Side-chain swaps in a minibinder against a Cellvibrio acyl-CoA hydrolase

The target was an acyl-CoA hydrolase from Cellvibrio: MPAHTESPTGTLTLQTISMPADTNPFGDIFGGWVMAQMDIAGAIHANEVAKGRVTTVAVGSMSFIRPVPVGAIISCYTSTRRIGNTSIRVWVEVWIKDFLTQKISLVTEGEYIYVALDEQGHKRPVRLGNG

The starting design was a 68-residue minibinder: DAWVIVYRIFNDYLPHAGGKVSIIQDEEDGLAKFTVTIKDLDTGEEIRLIIYPAADGSYRVEVIDLTN

Structure prediction before any mutation:
């Protein structure tokens, strides 16, 4: 995996604005809120890969690099790292954009691991084999 | 969603930017169990949370200091 870059890698999957209700007492956005946005983005990505239901089973090697200020535009970029039999490993990067300067910065990155499920909630192969 | 509970609990334990986190979901007696490891890269402090969410929305957490 390359080190931090000057620009995002992957597909823009989710974009939102951080809100005052999600801040800690010092005015920084809670890390858990950021992780939840990353999970949403990862699940959207994994759902497209699996063509169906997915569920989160792990988060690995997540790095919190910079704090997220309130009112920031946050952008989650996703890319597939690995497709196992039932699992999908999605790399998620969170970048913020300073709305006044238009400068972007990497704030958080990590790997989210999803499992494909059938409609009964049982694990199923990611690949449907119609190839 | 149990992951939502985990992310909310995590807010109480993040020391600051400059940290690394991993979370593994497991099962115990058919119920979700989450093992969270948080490492502060500035201080080297490391903690582990074991979180047991319940169906009613309550939860129990065990905190283990791995730096000792």
């Amino acid at each position: 995996m390359p080190a931090h870059t000057e620009s995002p890698t992957g597909t823009l999957t989710l974009q939102t604005i951080s809100m005052p209700a999600d801040t800690n007492p010092f005015g920084d956005i809670f890390g858990g809120w950021v992780m939840a946005q990353m999970d949403i983005a990862g699940a959207i990505h994994a759902n497209e890969v699996a063509k169906g239901r997915v569920t989160t089973v792990a988060v690995g090697s997540m790095s919190f690099i910079r704090p997220v200020p309130v009112g920031a535009i946050i952008s989650c970029y996703t890319s597939t790292r690995r497709i196992g039999n039932t699992s999908i490993r999605v790399w998620v990067e969170v970048w913020i954009k300073d709305f006044l300067t238009q400068k972007i910065s990497l704030v958080t990155e990590g790997e989210y691991i999803y499992v494909a499920l059938d409609e009964q909630g049982h694990k199923r192969p990611v690949r449907l084999g119609n190839g | 969603d149990a992951w939502v509970i985990v992310y909310r609990i995590f807010n109480d334990y993040l020391p600051h930017a400059g940290g690394k986190v991993s979370i593994i979901q497991d099962e115990e007696d058919g119920l979700a169990k989450f093992t969270v490891t948080i490492k502060d890269l500035d201080t080297g402090e490391e903690i582990r949370l074991i979180i047991y969410p319940a169906a009613d929305g309550s939860y129990r957490v065990e905190v283990i200091d791995l730096t000792n």

All structures and changes in binding described here were computed, and none was measured.

The first variant combined V21Y and Q25L, both on the binder's first strand, and computed binding went down. In the starting design, Val21 rested against the target's Met62 and Phe64, Gln25 lay against its Val57, and each made a backbone hydrogen bond to the target. The variant could not be placed reliably. Tyrosine may have been too bulky, but the two swaps could not be judged separately.

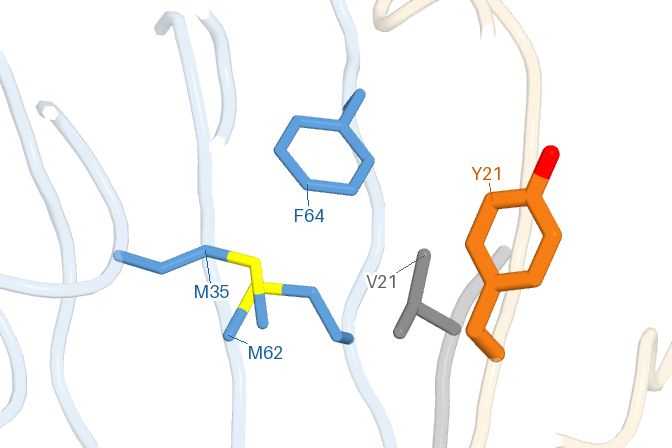
V21Y near target Met35, Met62 and Phe64, with the old side chain in gray, the new one in orange and target residues in blue. Each close-up shows one of several predicted models, with close polar atoms joined by dashes; the description keeps to bonds found in a majority of the models.

With Y7M and K20Y, computed binding fell sharply. Tyr7, on the binder's first helix, had covered the target's Gly32, Met35, Ala36 and Asp39 and hydrogen-bonded to that aspartate. Lys20, on the strand, had hydrogen-bonded to target Ser63. No dependable model of the new complex emerged. Methionine has neither tyrosine's ring nor its hydroxyl, a plausible cost, though K20Y may also have contributed.

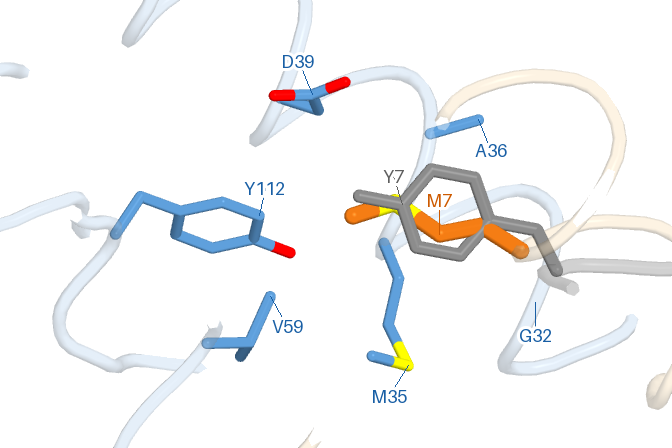
Y7M beside target Gly32, Met35, Ala36, Asp39, Val59 and Tyr112.

The single swap G18R, in the loop leading into the binder's first strand, raised computed binding. Gly18 had made a backbone hydrogen bond with target Phe64, whereas Arg18 only grazed Phe64 and Ile65. Nearby, binder Lys20 settled against target Ser63. These contacts do not clearly explain the gain. The variant became the parent sequence, the design on which further swaps were made.

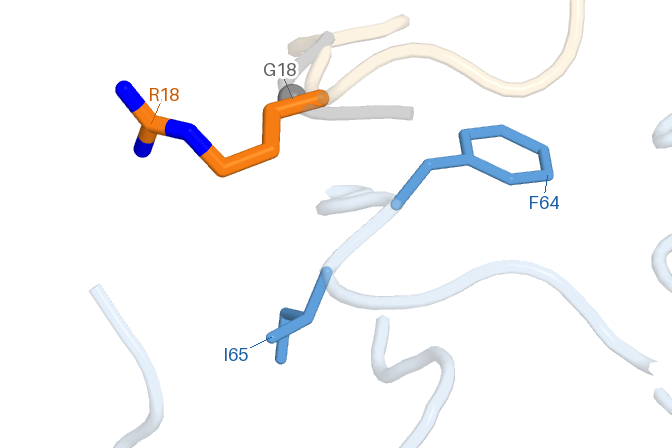
G18R next to target Phe64 and Ile65.

Computed binding went up with V21A. On the binder's strand, alanine kept valine's backbone hydrogen bond and packing with target Met62 but no longer reached Phe64, and binder Lys20 lost its packing against target Ser63. A gain despite less contact suggests that this spot was cramped, and that a lone methyl group let the two strands pair more comfortably. V21A was carried forward.

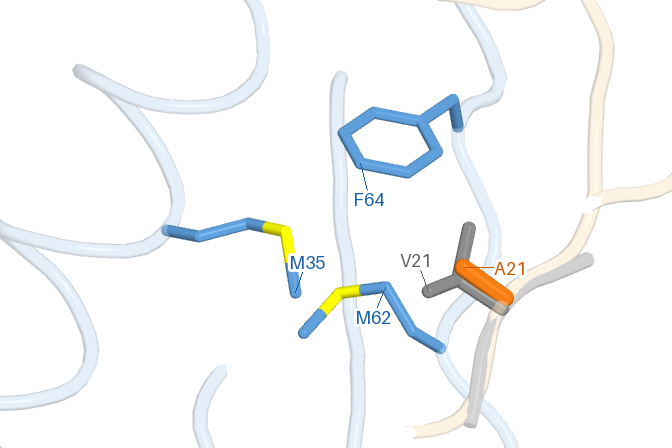
V21A among target Met35, Met62 and Phe64.

Pairing F10H with I23E sent computed binding far down. Phe10, on the binder's helix, had touched the target's Gly31, Met35 and Phe64. Ile23, on the strand, had lain against target Met35 and Val59, with a backbone hydrogen bond to the latter. The variant's position on the target was uncertain. Both swaps brought polar groups to a greasy patch, where shedding water would probably be costly.

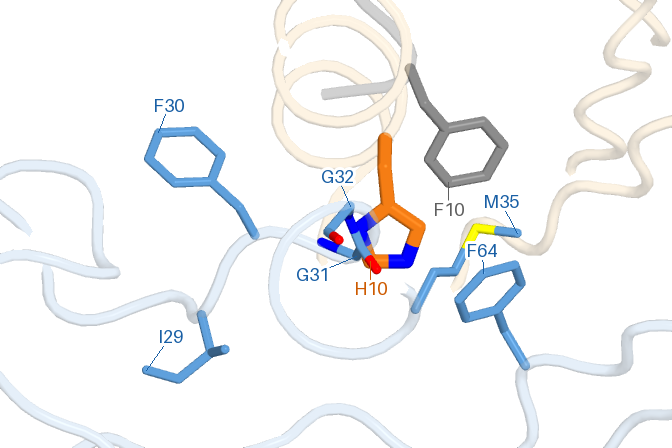
F10H, with the variant laid onto the earlier design's pose, near target Phe30, Gly31, Met35 and Phe64.

A21K, tried alone, lowered computed binding steeply. Binder Ala21 had fitted against target Met62 while their backbones hydrogen-bonded, but the lysine variant gave no trustworthy arrangement. A long, charged side chain was probably hard to accommodate in this close, nonpolar space. The parent sequence kept alanine.

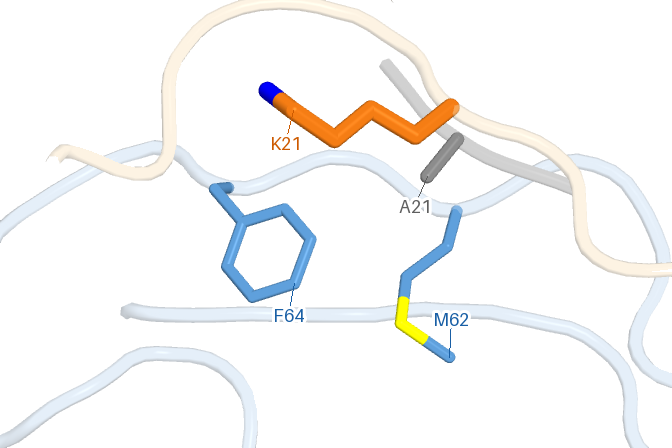
A21K beside target Met62 and Phe64.

The next variant carried V4M and Q25M, and computed binding rose. On the binder's helix, Val4 had made no lasting contact with the target, while the longer Met4 reached target Ala36. On the strand, Met25 preserved glutamine's backbone hydrogen bond and packing with target Val57. The extra reach could have helped, as could a less polar neighbor for that valine, but neither swap was tested alone. Both entered the parent sequence.

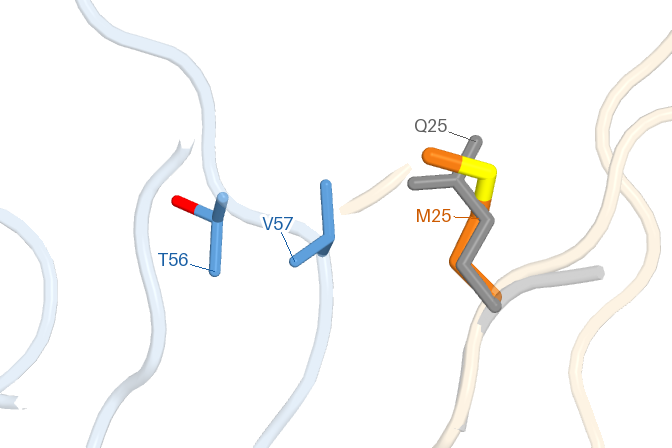
Q25M alongside target Thr56 and Val57.

Together, the strand swaps G19A and A21V brought computed binding down. Ala19 retained glycine's backbone hydrogen bond with target Phe64. Val21 kept its contacts with target Met62 and again reached Phe64, while binder Phe10 picked up a contact with target Gly32. The added packing may have reflected crowding, although this pair alone could not show which swap was responsible.

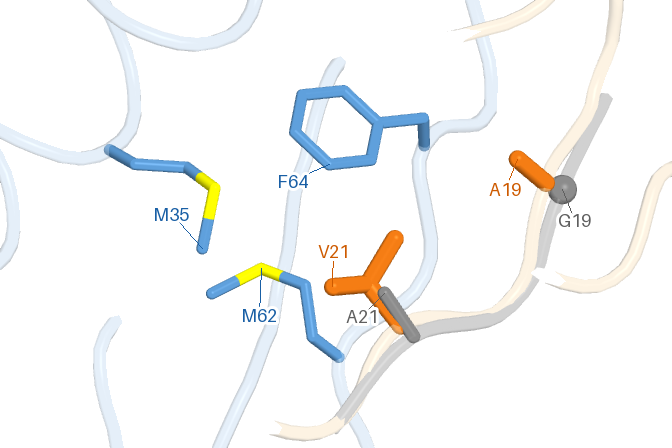
A21V and G19A with target Met35, Met62 and Phe64.

A large drop in computed binding followed N11Q and A17L. Asn11, on the binder's helix, had leaned on target Phe30 and hydrogen-bonded to the backbone of Gly32. Gln11 merely brushed Phe30, Gly32 and Trp33. In the binder's loop, Ala17 had skimmed target Phe64 and Ile65, and Leu17 skimmed only Phe64. Glutamine's extra carbon may have pushed its amide out of bonding position, though a cost from the leucine could not be excluded.

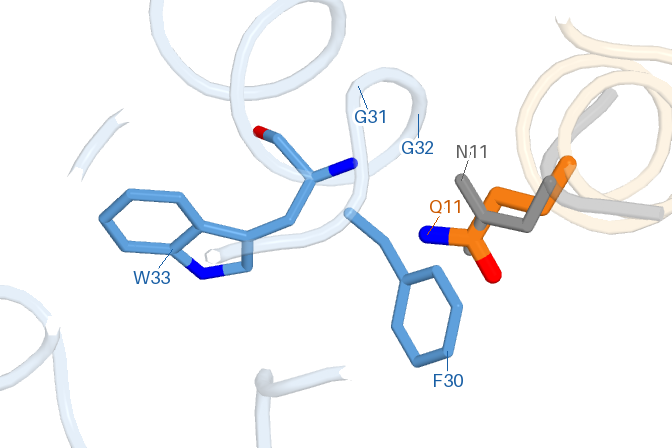
N11Q near target Phe30, Gly31, Gly32 and Trp33.

When A21V was made by itself, computed binding went down. Valine again added contact with target Phe64 while keeping the backbone hydrogen bond and packing with Met62. This swap was therefore enough to account for the earlier decline alongside G19A, and it supported the idea that a branched side chain crowded binder position 21.

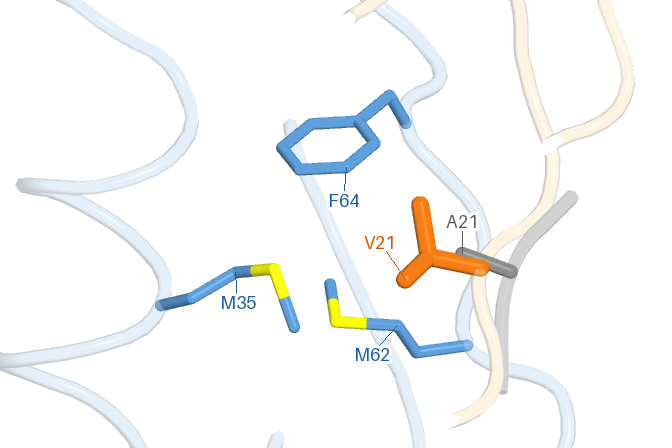
A21V among target Met35, Met62 and Phe64.

Combining M4H and K20W cut computed binding by a wide margin. On the binder's helix, His4 lost methionine's contact with target Ala36 and found no stable replacement. On the strand, Trp20 lay against target Ser61 but gave up lysine's hydrogen bond to Ser63. A large ring may be a poor substitute for a flexible hydrogen-bond donor beside these serines, but either loss could have mattered.

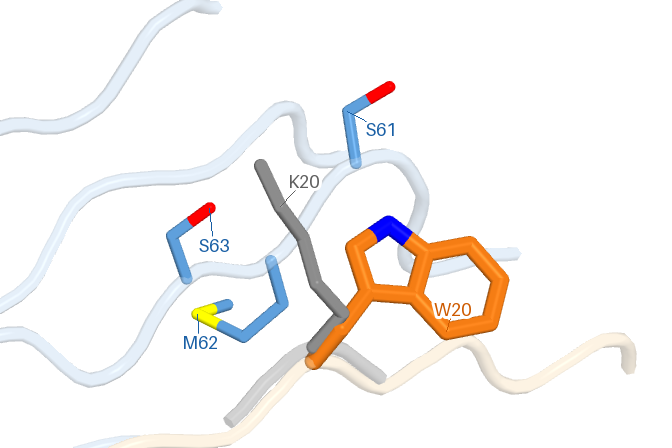
K20W alongside target Ser61, Met62 and Ser63.

G19A on its own left computed binding about where it was. At the start of the binder's strand, alanine maintained the backbone hydrogen bond with target Phe64 and added packing against that residue. There seemed to be room for a methyl group but little reward for it, and the parent sequence kept Gly19.

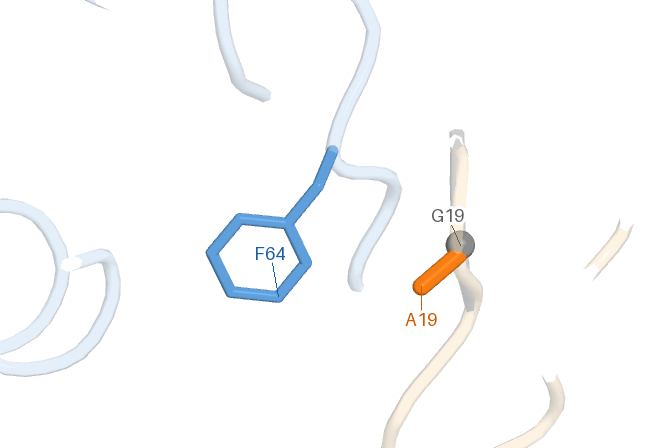
G19A next to target Phe64.

Computed binding dropped heavily with A21E, and the binder shifted on the target. Glu21 lost alanine's backbone hydrogen bond with target Met62 and made only glancing contact with Met62, Ser63 and Phe64. Along the strand, binder Lys20, Ile23 and Met25 lost their hydrogen bonds to target Ser63, Val59 and Val57, respectively. New contacts, from binder Met4 to target Asp39 and Ile40 and from binder Ala17 to target Phe64, did not compensate. A larger, charged side chain at this nonpolar spot appeared to pry the strands apart.

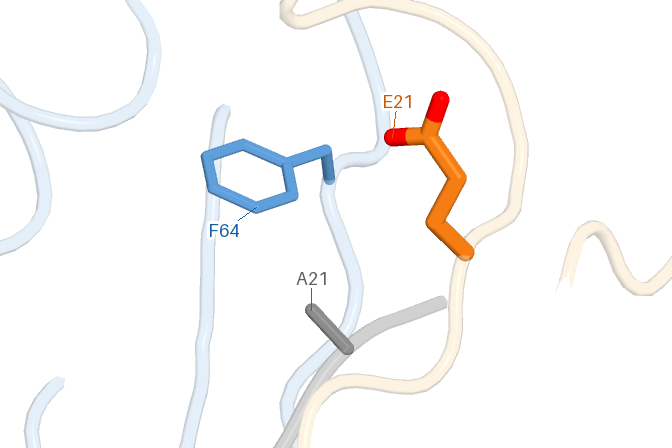
A21E near target Phe64, with the old binder laid onto the new pose.

A variant with F10L and G19A moved computed binding up. On the binder's helix, Phe10 had contacted target Met35 and Phe64, while Leu10 kept only Met35. Ala19 rested against Phe64 with its backbone hydrogen bond intact, and binder Met4 gained contact with target Asp39. Since G19A alone had made little difference to the same parent sequence, the gain pointed to F10L, by itself or in concert with alanine. The smaller leucine may have eased crowding around Phe64 while staying hydrophobic. Both swaps were kept.

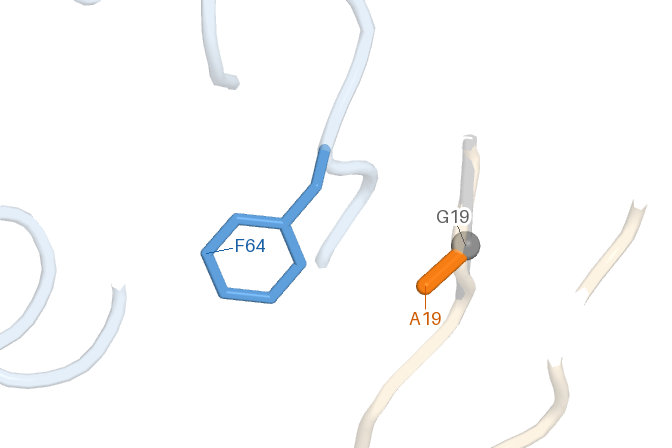
G19A beside target Phe64.

L10Y and I23W together drove computed binding steeply down. The binder's Leu10 and Ile23 had both pressed against target Met35, from helix and strand respectively, and Ile23 had also packed and paired backbones with target Val59. The variant had no reliable placement. Two large rings probably overfilled the space around Met35, though their separate effects were unknown.

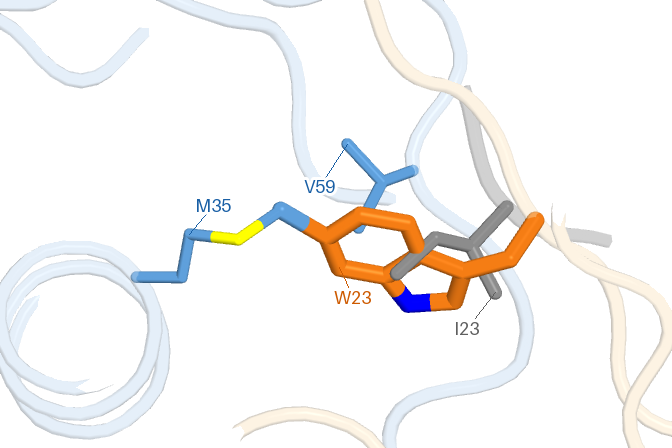
I23W near target Met35 and Val59.

After the loop swap H16F, computed binding was essentially unchanged. Binder His16 had faint contact with target Asn24 and Asp28, and Phe16 had similarly faint contact with Asp28, Phe64, Arg66 and Pro67. Elsewhere, binder Asn11 and Arg18 gained hydrogen bonds to the backbones of target Trp33 and Phe64, respectively, and binder Ala17 met target Arg66. Why these additions brought no benefit was unclear. The parent sequence kept histidine.

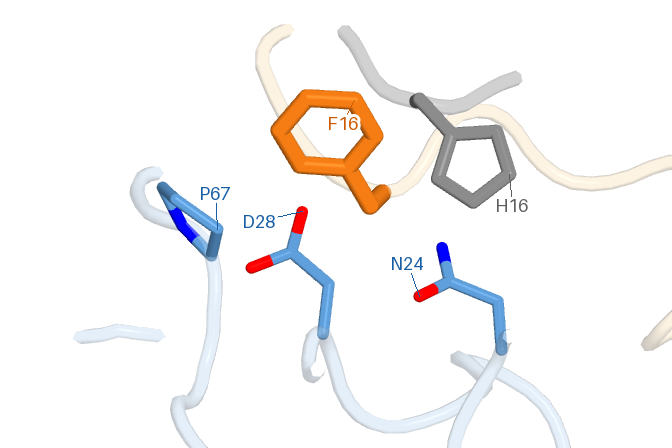
H16F with target Asn24, Asp28 and Pro67.

The best design overall carried V4M, F10L, G18R, G19A, V21A and Q25M. Its computed binding was far above that of the start, and its interface was predicted with confidence.

Its sequence was: DAWMIVYRILNDYLPHARAKASIIMDEEDGLAKFTVTIKDLDTGEEIRLIIYPAADGSYRVEVIDLTN

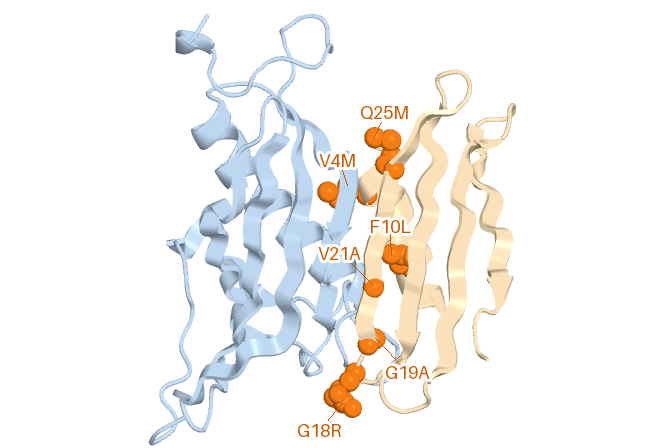
The whole final complex, with the target in pale blue, the binder in pale orange and the side chains that differ from the start as orange spheres.

Against this target, the predictions favored a binder strand that paired closely with the target's backbone, joining binder Ala19, Ala21, Ile23 and Met25 to target Phe64, Met62, Val59 and Val57. Position 21 gave the clearest lesson, calling for something small and nonpolar: alanine did better than valine, and far better than lysine or glutamate. Position 19 accepted glycine or alanine. The best design had a hydrogen-bond donor at 20 for target Ser63, isoleucine at 23 and methionine at 25, although these positions were only changed in paired swaps. In the adjoining loop, arginine was favored over glycine at 18.

The binder's helix supplied most of the remaining interface. Trp3, never varied, spanned target Thr56 through Val59, and Met4 reached target Ala36 and Asp39. Tyr7 offered a broad ring and a hydrogen bond to target Asp39, while the short amide of Asn11 suited the backbone of target Gly32. Position 10 did best with a medium-sized hydrophobic side chain against target Met35, and binder Leu14, just beyond the helix, covered target Gly31 and Phe64.

The predictions argued against charge or bulk at binder position 21. On the less direct evidence of paired swaps, they also disfavored polar or oversized residues at 10 and 23, and giving up the hydrogen bonds at 7, 11 and 20. Extra contact alone did not reliably raise computed binding, and near target Met62 and Phe64 a smaller side chain was sometimes the better fit.